Student: Which surface of the target, a helix-turn-helix transcriptional regulator from Campylobacterales, is this nanobody to cover?

The target sequence: MEAYQKIKMIRKILGLSQEEFASKIGMKQRNYSYLENGQYELSYRVLRSIIETYDVNLCWFWYGKGEMFCK

The starting nanobody: QVQLQESGGGLVQAGGSLRLSCAASGNISSDNSMGWYRQAPGKEREFVASILRTGRTRYADSVKGRFTISRDNAKNTVYLQMNSLKPEDTAVYYCAVTQVYYGGGGELKEYWGQGTQVTVSS

In silico complex, binder last:
């Protein structure tokens, strides 16, 4: 599963629109849409912002180990 | 698959309280969201509240401060405590579970209960 697919899963399980999700990480919805659809490379800065904002478990994100979110 | 059983609906006077419950059984993944939606006569189904397995919650603006969602992860059961009920809260309330299915490249699966009627009289 590609990184952009995992990001889409995170957003959808949280029940957030692209606009809501993007706003909390300081992105405009249009730029986020390109990211979520695999049309831009995921930068380290954006990934860090997603992980910290939404408490994403990094082992899950990179290795598929454990649960999607930190406790 | 996943089966959902709702309970706790009924008739209550405005200003009163009700507590809804929904038990999920079957193949429940660890990455899931449980929640409540409602549908009033002649209207589209709308979001009410959701809760992640981690306890993170989200509420529709119309219910913030009046409704509280909680869950018991050991029982795979979600609860909706509805206080200060208003006639406009009258609707069929549906339990929903959204979870990740990792097979075949990953996808979300949504499961719905049959609904429970909540009626708030003035």
């Amino acid at each position: 599963m590609e990184a952009y697919q995992k990001i889409k899963m995170i957003r959808k399980i949280l029940g957030l629109s692209q606009e809501e999700f993007a706003s909390k990480i300081g992105m405009k919805q249009r730029n986020y849409s390109y990211l979520e659809n695999g049309q831009y490379e995921l930068s380290y800065r954006v990934l860090r912002s997603i992980i910290e904002t939404y408490d994403v478990n990094l082992c899950w994100f990179w290795y598929g180990k454990g649960e999607m979110f930190c406790k | 698959q996943v089966q959902l059983q709702e309970s706790g609906g009924g008739l209550v006077q405005a200003g009163g309280s009700l507590r809804l419950s929904c038990a999920a059984s079957g193949n429940i993944s660890s990455d899931n969201s449980m929640g409540w939606y409602r549908q009033a006569p002649g209207k589209e189904r709308e979001f009410v509240a959701s809760i992640l397995r981690t306890g993170r919650t989200r509420y529709a603006d119309s219910v913030k401060g009046r409704f509280t969602i909680s869950r018991d992860n050991a029982k795979n059961t979600v609860y909706l405590q509805m206080n200060s009920l208003k006639p406009e809260d009258t609707a069929v309330y549906y339990c929903a579970v959204t979870q990740v299915y990792y097979g075949g490249g990953g996808e979300l699966k949504e499961y719905w209960g049959q609904g429970t009627q909540v009626t708030v009289s003035s």

Tutor: The site spans the first helix and the loop after it, parts of later helices, and the C-terminal tail. The starting design has no reliable pose there. Numbering runs sequentially along each chain, not by an antibody scheme. All structures and binding effects here are computed, and none has been checked by experiment.

Student: What does R56Y do in the binder's CDR2?

Tutor: It comes out behind the start in the prediction. Neither has a dependable pose, so contacts cannot say why.

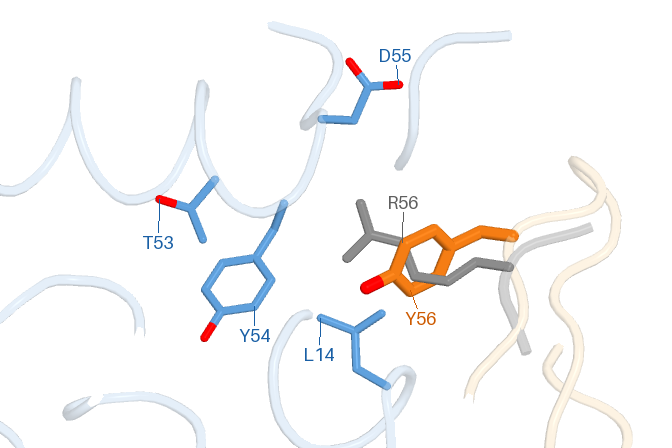
R56Y near target L14, T53, Y54 and D55, with the old side chain gray, the new one orange and target residues blue. Throughout, dashed lines are the polar contacts of just the one model drawn; a bond that most other predictions lack is treated as absent in the text.

Student: And V100I, in CDR3?

Tutor: Predicted affinity falls. The extra methylene leaves the placement unresolved, and we keep valine.

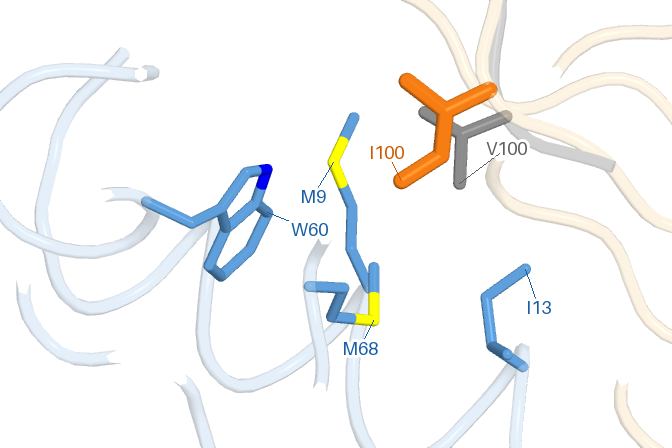
V100I near target M9, I13, W60 and M68.

Student: What about Y102F, in the same loop?

Tutor: It is inferior by the score. A hydroxyl goes, but without a settled pose I cannot name a lost partner.

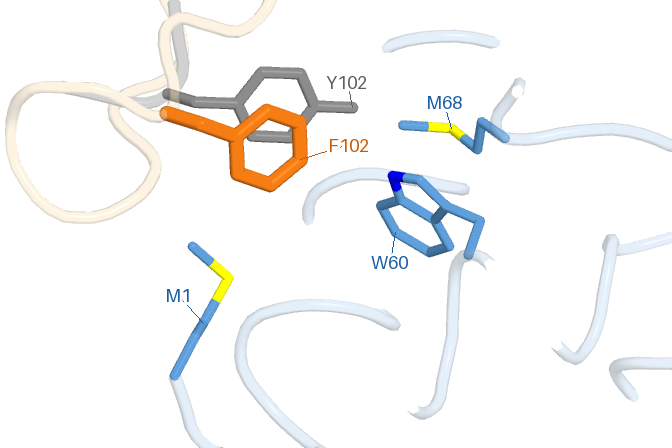
Y102F near target M1, W60 and M68.

Student: How does S33A fare in CDR1?

Tutor: It comes out about level in the prediction, still with no clear pose. The start remains the current lead.

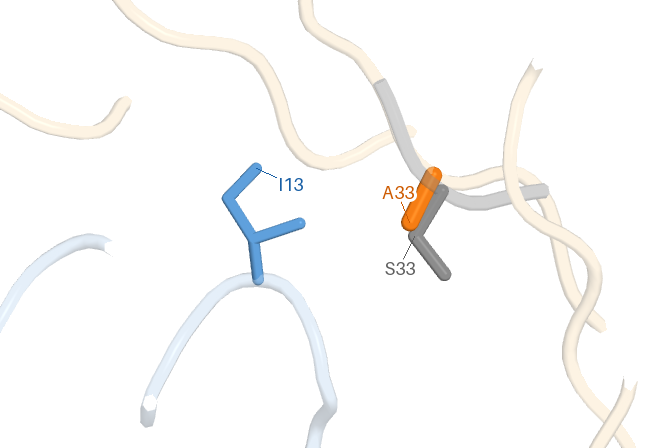
S33A beside target I13.

Student: And S30I, also in CDR1?

Tutor: Predicted affinity rises, and this mutant becomes the current lead. A pose now emerges, with isoleucine resting against target E67. Its nonpolar branches may cover the glutamate's carbon stem better than a small, polar serine can.

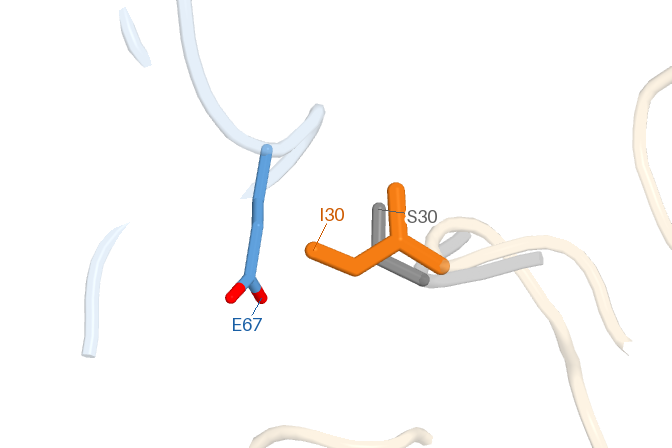
S30I beside target E67.

Student: What happens when G105Y is added in CDR3?

Tutor: It comes out behind the current lead in the prediction. Glycine only grazes target M1, and tyrosine does no more. The loop may give up flexibility for nothing in return.

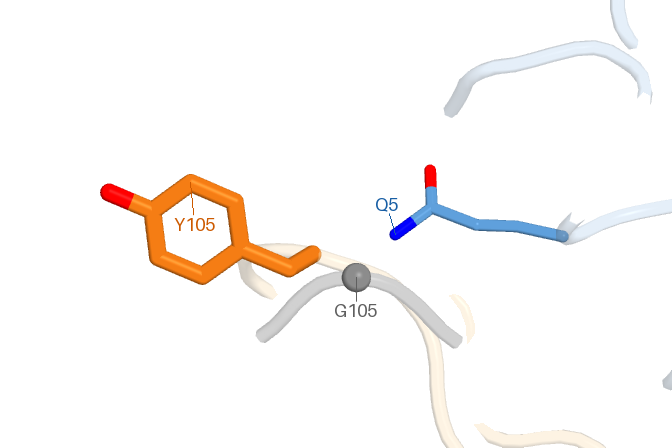
G105Y near target Q5.

Student: What about S33P?

Tutor: Predicted affinity falls sharply. Serine sits against target I13, whereas the proline mutant has no reliable pose. Proline restricts the backbone and lacks an amide hydrogen, which may distort CDR1.

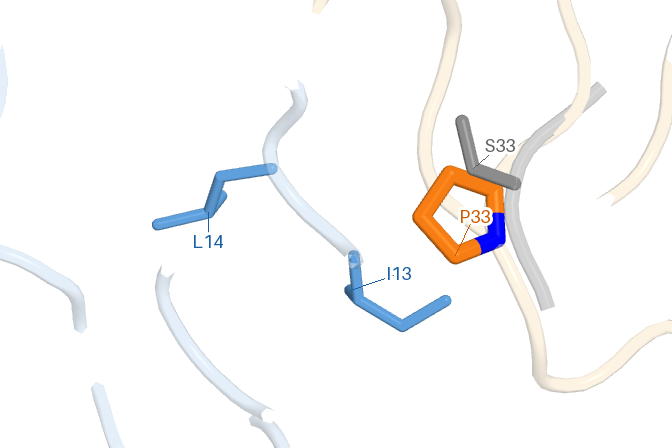
S33P laid onto the earlier design's pose, near target I13 and L14.

Student: How does V100I do with I30 in place?

Tutor: It is again inferior by the score. Valine nestles against target M9 and I13, and isoleucine also reaches M68. However, binder R56 loses its packing on target Y54, and binder R58 on target G15. The added bulk probably shifts the nanobody.

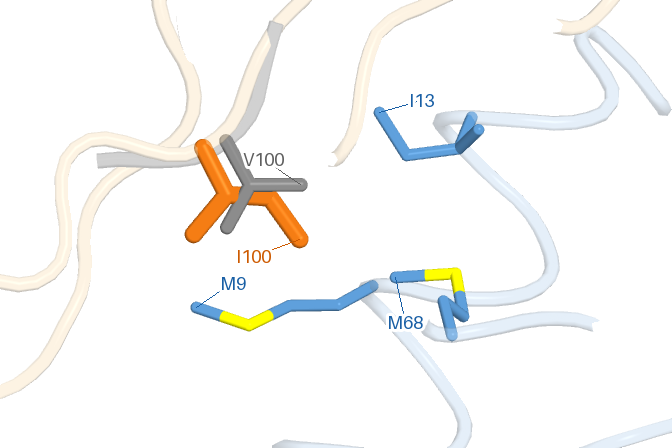
V100I among target M9, I13 and M68.

Student: And D31N/G106F, in CDR1 and CDR3?

Tutor: The pair comes out behind in the prediction. Asparagine keeps aspartate's packing and backbone hydrogen bond at target M68, adds a bond to the G66 backbone, and touches E67. Phenylalanine lies against target M1, K6 and M9, where glycine only brushes the methionines. Binder I30 gains target G66, but binder T54, R56 and Y102 lose packing on target F69, Y54 and M1, respectively. Those losses may outweigh the gains, though neither change can be blamed alone.

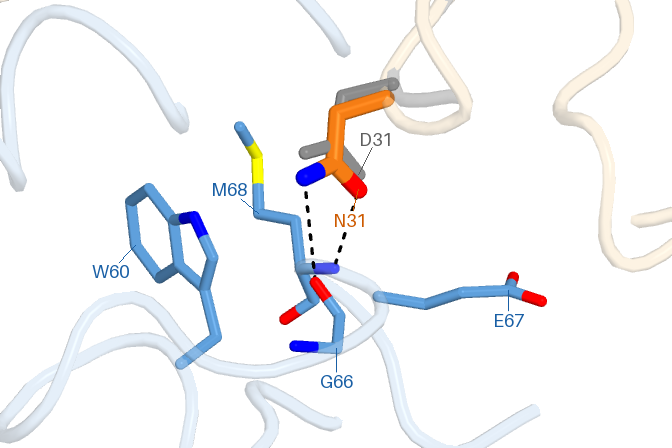
D31N near target W60, G66, E67 and M68.

Student: What does L52S do in CDR2?

Tutor: It is far inferior by the score. Leucine lies against target I13 and F69, and with serine the pose becomes uncertain. A small polar group is presumably poor cover for that greasy patch.

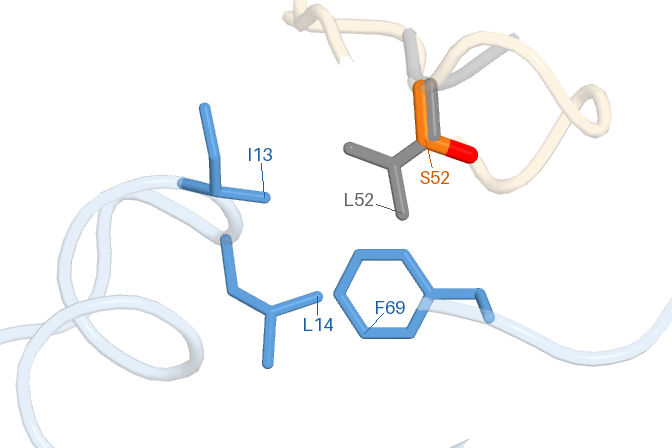
L52S laid onto the earlier design's pose, near target I13, L14 and F69.

Student: And R56Y on the current lead?

Tutor: Predicted affinity falls here too. Arginine forms a salt bridge with target D55, lies along target Y54 and hydrogen-bonds to its backbone. Tyrosine trades all that for contact with target L14, and binder T54 loses target F69. A neutral ring seems no substitute for the positive charge.

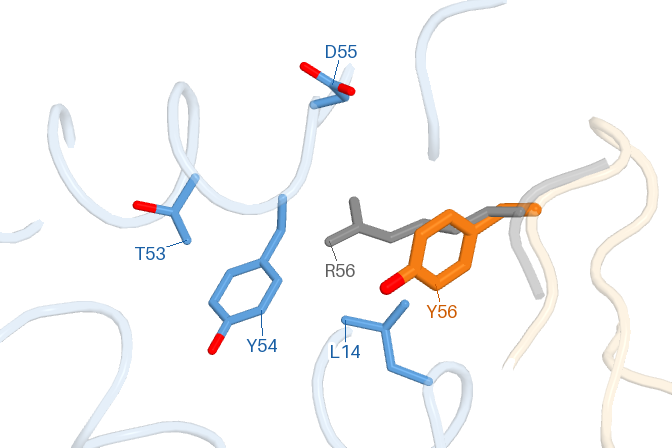
R56Y near target L14, T53, Y54 and D55.

Student: What about V100L?

Tutor: It comes out far behind in the prediction. Valine's fit against target M9 and I13 gives way to no dependable pose. Since isoleucine also loses, I infer there is little room for anything larger.

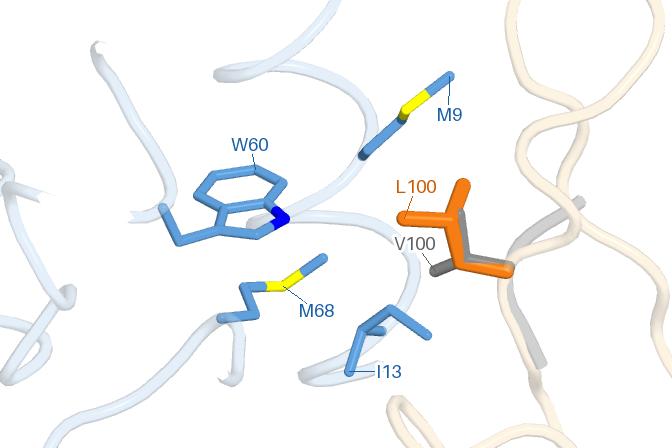
V100L near target M9, I13, W60 and M68.

Student: How does L52I fare?

Tutor: It is superior by the score and becomes the current lead. The side chain keeps target F69 and moves from I13 to L14. Binder S33 gains a hydrogen bond to the target I13 backbone, while binder R56 loses its bond to target Y54. Branching nearer the backbone may help these loops settle while keeping the patch covered.

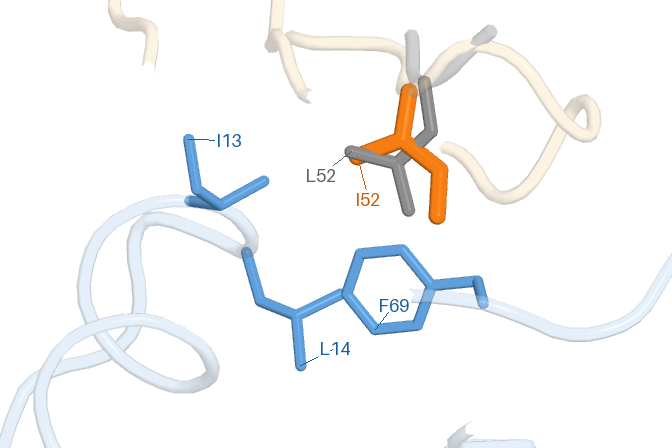
L52I among target I13, L14 and F69.

Student: And S33A/K109E, in CDR1 and CDR3?

Tutor: Predicted affinity rises, so both changes enter the current lead. Alanine gives up serine's hydrogen bond but still leans on target I13, which binder I52 now touches too. Neither lysine nor glutamate at 109 holds a lasting target contact. Snugger nonpolar packing or the altered charge could help. S33A alone ties on the starting design, but that background differs, so the credit stays shared.

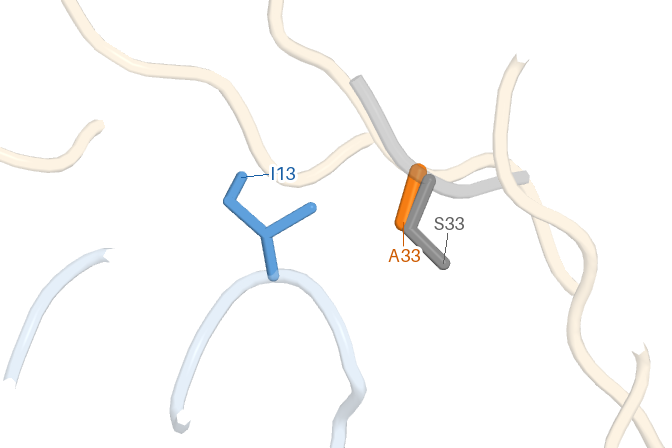
S33A beside target I13.

Student: What about T54Y in the binder's CDR2?

Tutor: That mutant is inferior by the score. Threonine touches target F69 and K71. Tyrosine keeps K71 and both contacts and hydrogen-bonds to E67, but loses F69, which may be the more valuable partner.

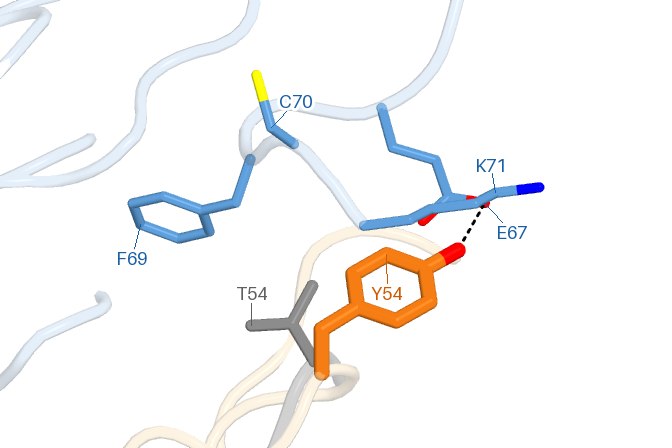
T54Y near target E67, F69, C70 and K71.

Student: And T98E/G105V in CDR3?

Tutor: Together they come out behind in the prediction. Threonine skims target K12 and I13, while glutamate rests on K12 without a salt bridge. Valine only brushes target M1, as glycine does, and Q5. An unpaired charge or a stiffer loop could be costly, but their effects cannot be separated.

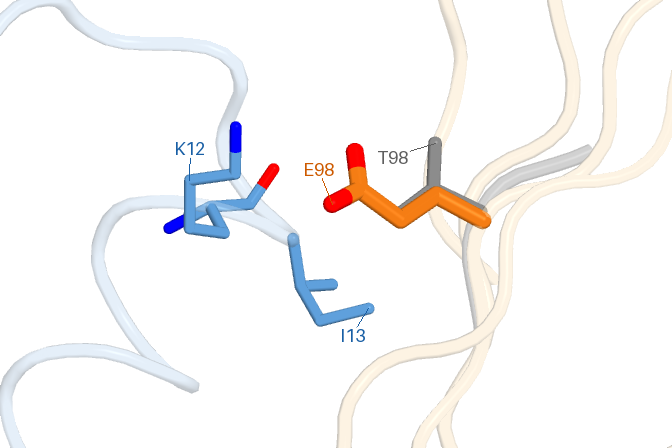
T98E near target K12 and I13.

Student: What does N32S do in CDR1?

Tutor: Predicted affinity falls. Both residues make only glancing contact with target I13, so the contacts leave this unexplained.

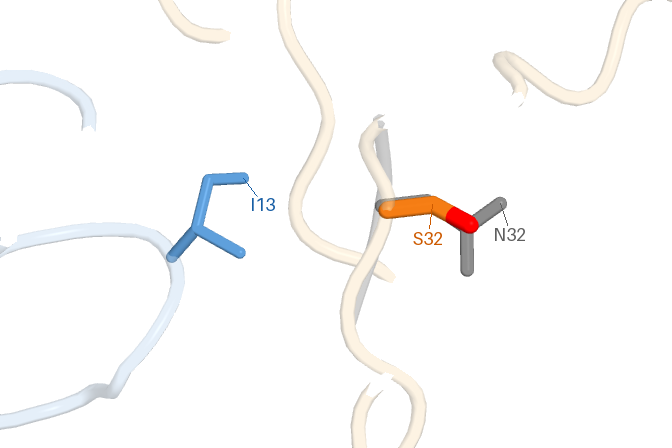
N32S near target I13.

Student: And I30V/Y102G?

Tutor: The mutant is far inferior by the score. Valine keeps isoleucine's contact with target E67, but glycine loses tyrosine's packing on target M1 and its hydrogen bond to W60. Binder I52 also leaves target I13, and binder R56 approaches the like-charged target K24. I suspect the missing tyrosine, although the pairing prevents proof.

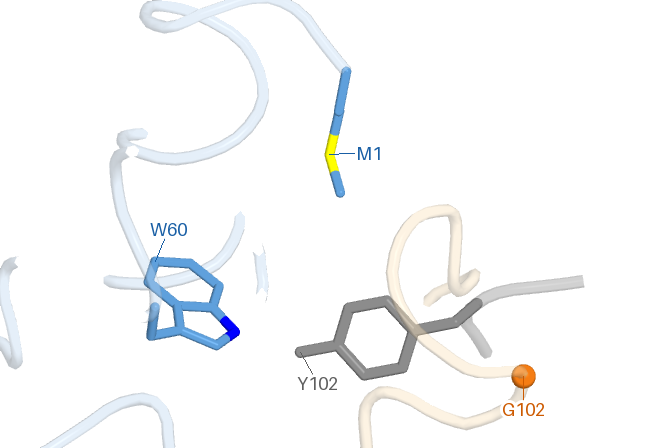
Y102G near target M1 and W60.

Student: Which design is best overall?

Tutor: The one carrying S30I/S33A/L52I/K109E. It comes out far ahead of the start in the prediction, with moderate confidence in its interface.

Its sequence: QVQLQESGGGLVQAGGSLRLSCAASGNISIDNAMGWYRQAPGKEREFVASIIRTGRTRYADSVKGRFTISRDNAKNTVYLQMNSLKPEDTAVYYCAVTQVYYGGGGELEEYWGQGTQVTVSS

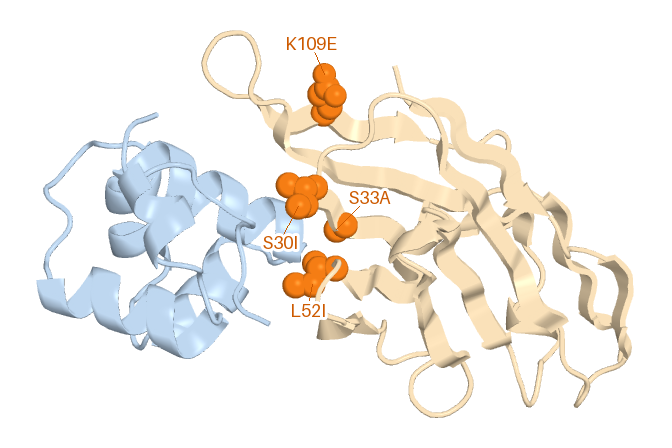
The final complex, with the target pale blue, the binder pale orange and side chains that differ from the start as orange spheres.

Student: So what does this target want from a binder?

Tutor: The predictions favor closely fitted nonpolar side chains over target M9, I13 and F69. In the binder, that means isoleucine at 52, nothing larger than valine at 100, and a small residue at 33, here alanine accompanied by E109. Binder L108 adds cover over target M9, K12 and I13, though no mutant probes it.

Along the target's tail, they favor binder I30 against E67, D31 bonded to the M68 backbone, and compact T54 against F69 and K71. Elsewhere they favor a positive binder R56 opposite target D55, and the ring and hydroxyl of binder Y102 at target M1 and W60. Binder R53 pairs with target E67, and binder R58 bonds to the backbone of target L14 and G15, but neither is varied.

They argue against proline at binder position 33, serine at 52 or 32, replacing glycine with tyrosine at 105, and larger side chains that gain a local contact at the expense of established ones.